Scientist: The target is an Acuticoccus gamma-butyrobetaine hydroxylase-like N-terminal domain-containing protein: MQPIPWPTRLTVNRDHSVLTVDYDDGTRHAVSAELLRVMTPSAERTGHGARQVIGGKRGVTIRSIDPVGRYAVRIGFDDGHDTGLYTFETLHNLGTSPDELFAAYEAELAKVALSRDRPGIAPAPS

The starting binder is a nanobody, numbered sequentially rather than by an antibody scheme: DVQLVESGGGLVQPGGSLRLSCAASGFTSDDYTLGWFRQAPGKEREFIGAIDVDSGLKFYAVSVKGRFTISRDNSKNTLYLQMNSLRPEDTAVYYCAAASGGALFYDESFDYWGQGTLVTVSS

Where does it sit?

Colleague: All structures and outcomes here are predicted, not measured. The binder's CDR3 loop lies along the target's Thr8 to Thr11 strand, pairing backbone with backbone. In CDR2, Leu57 nestles among the target's Val12, His16 and Ile62 to Ile65, while Asp54 forms a salt bridge with target Arg14.

Scientist: Does changing the binder's glycine 102 to aspartate and alanine 103 to valine hurt binding?

Colleague: Yes, it hurts predicted binding. In the parent sequence, these CDR3 residues hydrogen-bond through their backbones to the target's Arg9, Leu10 and Thr11. The mutant cannot be placed reliably; larger side chains may disturb that pairing.

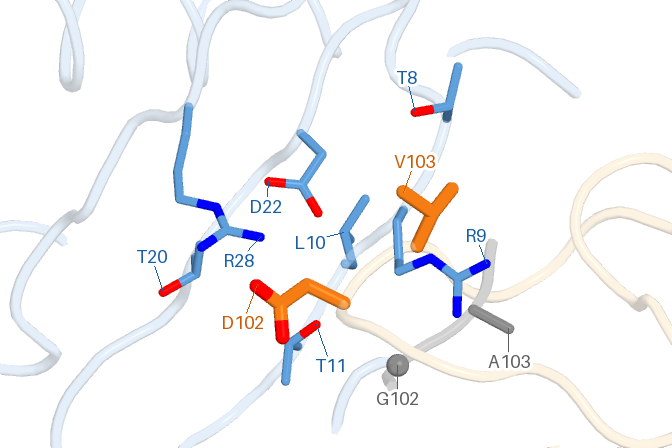
Glycine 102 to aspartate and alanine 103 to valine, overlaid on the earlier pose (old gray, new orange), near target Thr8 to Thr11 (blue). Throughout, dashed lines are the polar contacts of just the one model drawn; only those that persist from model to model count as bonds in the text.

Scientist: Do alanine 103 to phenylalanine and phenylalanine 105 to proline leave binding unchanged?

Colleague: Yes, predicted binding is about the same, so the parent sequence stays. Phe103 keeps the backbone bond to target Leu10. Pro105 retains target Pro67 but loses Val73, while the binder's Leu104 gains target Phe88, perhaps compensating.

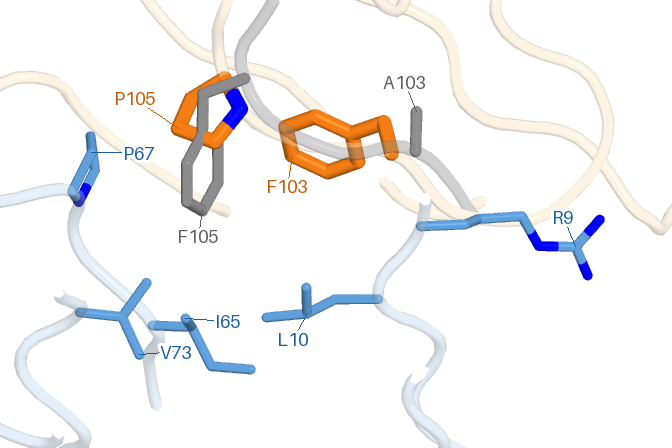
Alanine 103 to phenylalanine and phenylalanine 105 to proline, near target Leu10, Pro67 and Val73.

Scientist: How do glycine 102 to alanine and tyrosine 106 to isoleucine alter recognition?

Colleague: Predicted recognition worsens. Tyr106 in CDR3 lies against the target's Trp6 and Arg70, bonding to the latter's backbone, which an isoleucine side chain cannot do. Without a dependable mutant structure, either change could be responsible.

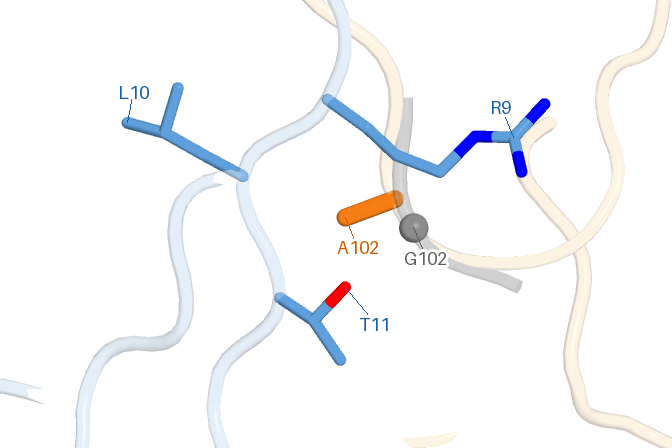
Glycine 102 to alanine, near target Arg9 to Thr11.

Scientist: Is the leucine 104 to tryptophan mutant a weaker or stronger partner?

Colleague: Weaker, the prediction suggests. Leu104 fits against the target's Pro7, Thr8 and Leu10. Where the larger ring would go in this mutant is uncertain.

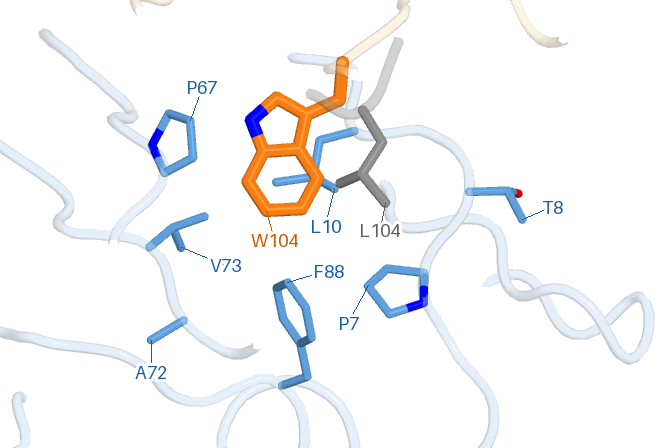
Leucine 104 to tryptophan, near target Pro7, Leu10 and Phe88.

Scientist: Does alanine 103 to valine alone hurt binding?

Colleague: Yes, computed binding suffers, and no clear arrangement emerges. Branching might disturb the backbone bond to target Leu10 in this setting, though phenylalanine kept it.

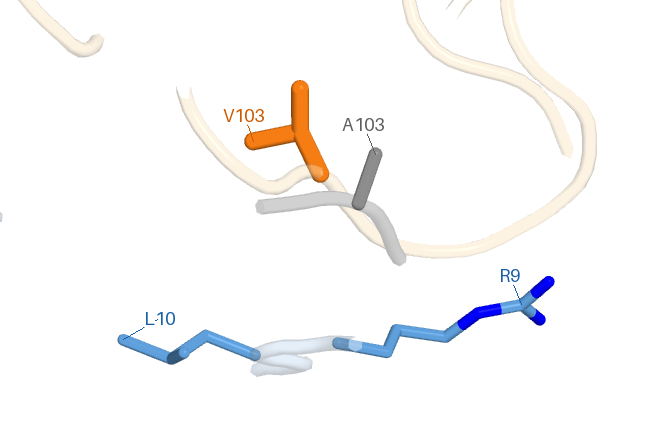
Alanine 103 to valine, near target Arg9 and Leu10.

Scientist: Does tyrosine 106 to glycine leave binding unchanged?

Colleague: No, predicted binding goes down. Glycine removes the ring that meets target Trp6 and Arg70 and may loosen the loop, although the mutant's placement is unresolved.

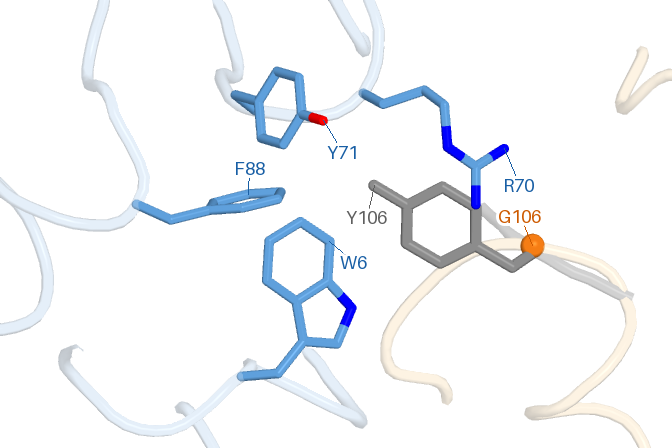
Tyrosine 106 to glycine, overlaid on the earlier pose, near target Trp6 and Arg70.

Scientist: How does leucine 57 to asparagine alter recognition?

Colleague: Modelled recognition improves greatly, and this becomes the parent sequence. Asn57 gives up most of leucine's packing but stays against target Val12 and hydrogen-bonds to its backbone. The binder shifts: its Asp31 and Asp52 form salt bridges with target Arg9, and its Leu104 reaches target Phe88. These gains may outweigh the lost bridge to target Arg14 and lost backbone bonds to His16 and Arg9.

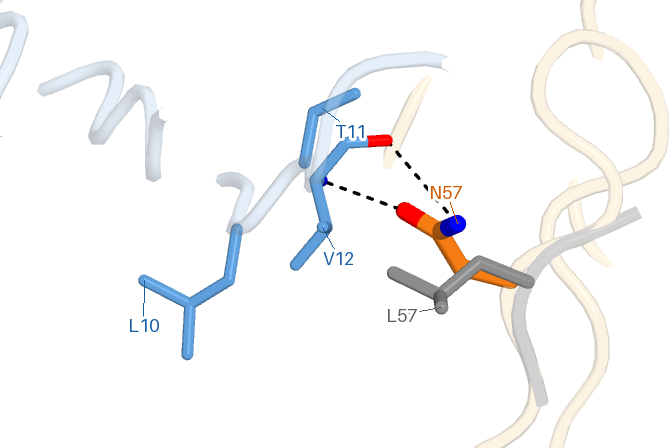
Leucine 57 to asparagine, with the old binder overlaid on the new pose, near target Leu10 to Val12.

Scientist: With alanine 103 to valine and leucine 104 to tryptophan, is it weaker or stronger?

Colleague: Much weaker, by prediction. Ala103 only grazes target Thr8, but Leu104 fits against target Pro7 to Leu10 and Phe88. Extra bulk may not suit this arrangement, though the mutant's structure is too uncertain to tell.

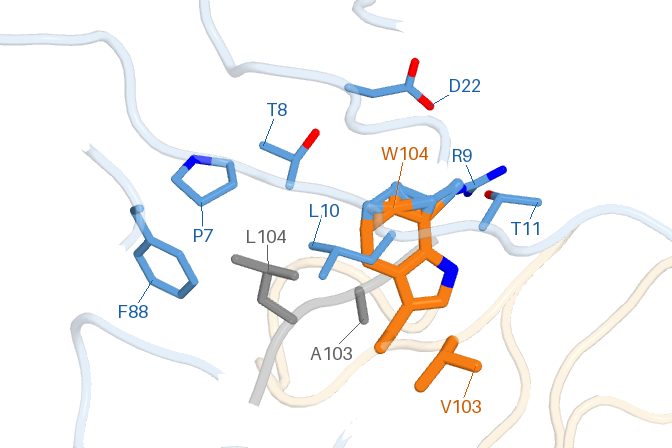
Alanine 103 to valine and leucine 104 to tryptophan, near target Pro7 to Thr11 and Phe88.

Scientist: Do asparagine 57 to leucine and serine 100 to arginine hurt binding?

Colleague: Yes, predicted binding falls sharply, with no trustworthy placement. Leucine cannot make asparagine's bond to target Val12. Ser100 in CDR3 has no lasting contact here, and arginine might be repelled by target Arg9.

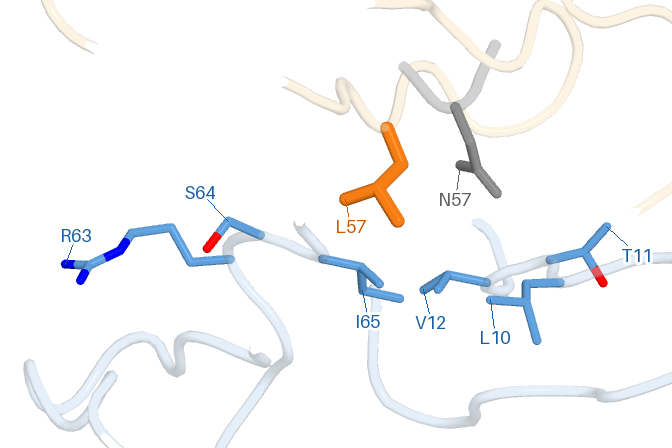
Asparagine 57 to leucine, near target Val12 and Arg63 to Ile65.

Scientist: Do aspartate 52 to tryptophan and tyrosine 106 to tryptophan leave binding unchanged?

Colleague: No, computed binding drops steeply. The mutant lacks the CDR2 charge that pairs with target Arg9, and the tyrosine that meets target Trp6 and Arg70. It settles nowhere convincingly, and either loss could matter.

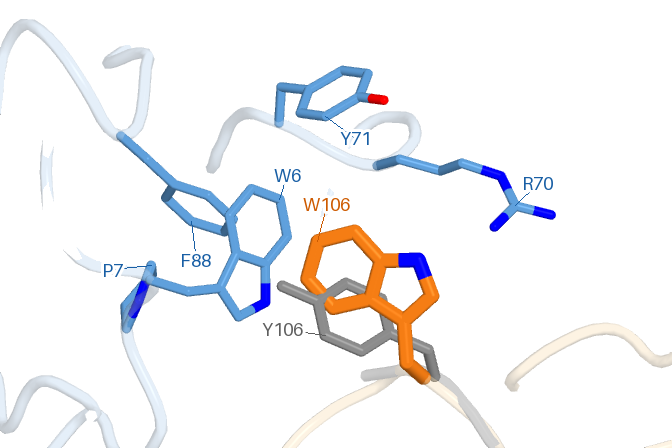
Tyrosine 106 to tryptophan, overlaid on the earlier pose, near target Trp6 and Arg70.

Scientist: How do aspartate 52 to glutamine and asparagine 57 to leucine alter recognition?

Colleague: Predicted recognition improves, and both enter the parent sequence. Gln52 trades the salt bridge for hydrogen bonds to the backbone of target Leu10 and Val12; an amide, both donor and acceptor, suits an exposed strand edge. Leu57 covers target Val12, His16, Arg63 and Ile65. The binder shifts again, regaining target Arg14 and His16 and adding a backbone bond to Asp66, while giving up Phe88 and the other bridge to Arg9.

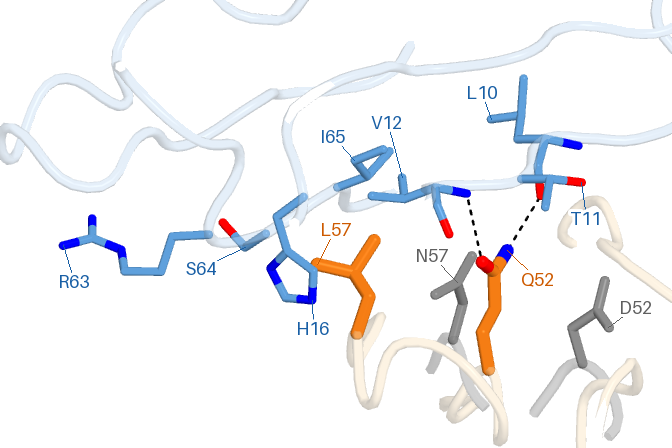
Aspartate 52 to glutamine and asparagine 57 to leucine, near target Leu10, Val12 and Ile65.

Scientist: Is the mutant with aspartate 54 to tryptophan and lysine 58 to glutamine weaker or stronger?

Colleague: Apparently neither, as modelled, so neither change is kept. Trp54 loses the salt bridge but lies against target Thr11 and Arg14 and bonds to Val12's backbone. The binder's Asp30 now pairs with that arginine, while its Ala103 loses the bond to target Leu10. Position 58 only skims the target either way.

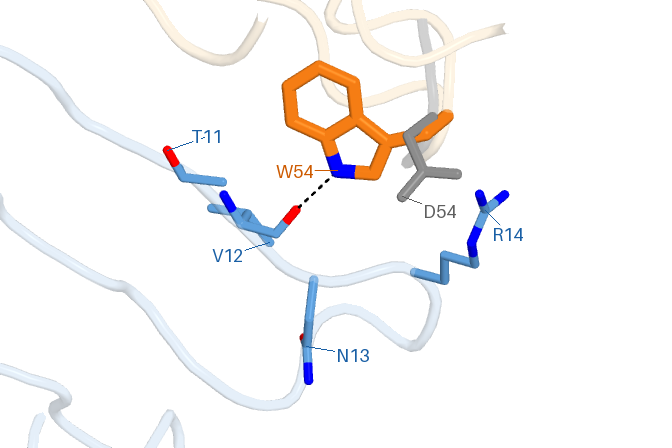
Aspartate 54 to tryptophan, near target Thr11 to Arg14.

Scientist: Do leucine 57 to tryptophan and alanine 103 to tyrosine hurt binding?

Colleague: Yes, severely, in the prediction. Leu57 fits between target Val12 and Ile65, and Ala103 pairs with target Leu10. Large rings may crowd either place, but no reliable structure shows which.

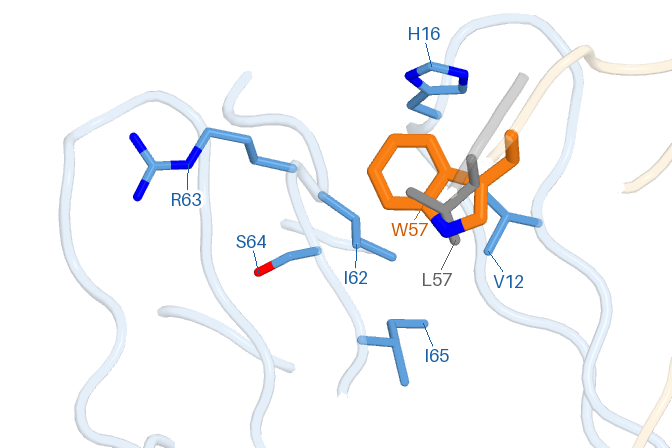
Leucine 57 to tryptophan, near target Val12, His16 and Ile65.

Scientist: Do glycine 102 to glutamine and alanine 103 to methionine leave binding unchanged?

Colleague: No, predicted binding goes far down, and the fit becomes uncertain. Backbone bonds to target Arg9 through Thr11 are again at stake. Glycine may permit that close approach, though it is not changed alone.

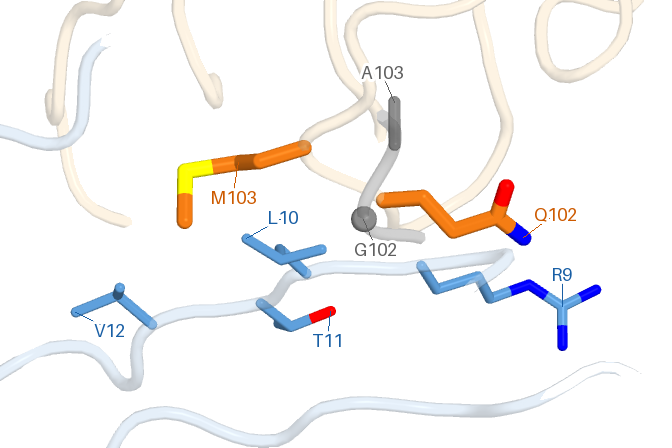
Glycine 102 to glutamine and alanine 103 to methionine, near target Arg9 to Val12.

Scientist: On this parent sequence, do alanine 103 to valine and leucine 104 to tryptophan make a weaker or stronger partner?

Colleague: Stronger, it appears from the prediction, and both are kept. Val103 preserves the backbone bond to target Leu10. Trp104 keeps leucine's contacts, reaches target Phe88 and hydrogen-bonds to Pro7's backbone. The binder's Gln52 loses its bond to target Leu10 but rests against Thr11. This same pair does badly alongside Asp52 and Asn57, so CDR2 plausibly determines what CDR3 can accommodate.

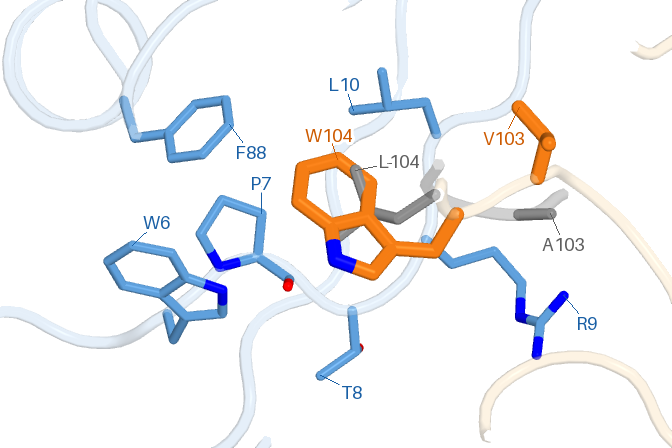
Alanine 103 to valine and leucine 104 to tryptophan, near target Pro7, Leu10 and Phe88.

Scientist: Do aspartate 54 to serine and phenylalanine 105 to proline hurt binding?

Colleague: Yes, expected binding weakens. Ser54 replaces the salt bridge to target Arg14 with a backbone bond. Pro105 keeps target Pro67 but loses Leu10 and Val73, and Trp104 loses its bond to target Pro7. New links to target Gly69 and Arg70 apparently do not compensate.

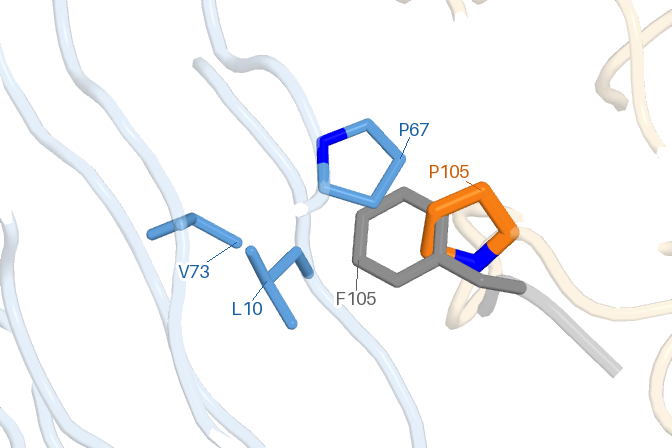
Phenylalanine 105 to proline, near target Leu10, Pro67 and Val73.

Scientist: Does phenylalanine 105 to proline alone leave binding unchanged?

Colleague: No, predicted binding falls greatly. The same packing and the bond to target Pro7 disappear, despite a new bond to Gly69. Proline is tolerated earlier beside Phe103 and Leu104, so its cost seems to depend on its surroundings. The contacts do not clearly explain why adding Ser54 softens the loss.

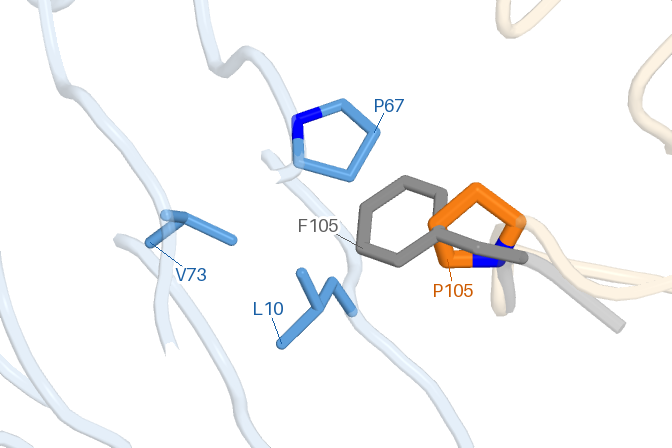
Phenylalanine 105 to proline, beside target Leu10, Pro67 and Val73.

Scientist: Which design comes out best?

Colleague: The one carrying aspartate 52 to glutamine, alanine 103 to valine and leucine 104 to tryptophan, predicted to bind far better than the start: DVQLVESGGGLVQPGGSLRLSCAASGFTSDDYTLGWFRQAPGKEREFIGAIQVDSGLKFYAVSVKGRFTISRDNSKNTLYLQMNSLRPEDTAVYYCAAASGGVWFYDESFDYWGQGTLVTVSS

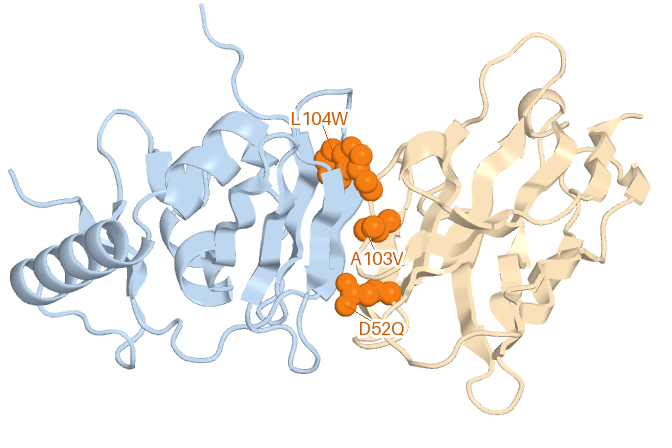
The final complex, target pale blue and binder pale orange, with side chains that differ from the start as orange spheres.

Scientist: What does this target want from a binder?

Colleague: The predictions favor hydrogen bonds along its Arg9 to Val12 strand, from the binder's backbone at Ser100, Gly102 and Val103 and from an amide at 52. They also favor hydrophobic side chains alongside: Leu57 against target Val12 and Ile65, Trp104 against target Pro7 and Phe88, and Phe105 against target Leu10, Pro67 and Val73. The binder's charge at 54 appears replaceable.

They disfavor glycine at 106, proline at 105 beside Trp104 and, judging only from paired changes, any side chain at 102 or a large ring at 57. Val103 and Trp104 are favored only as a pair with Gln52 and Leu57 in place, among the mutants tried, so the two loops are best considered together.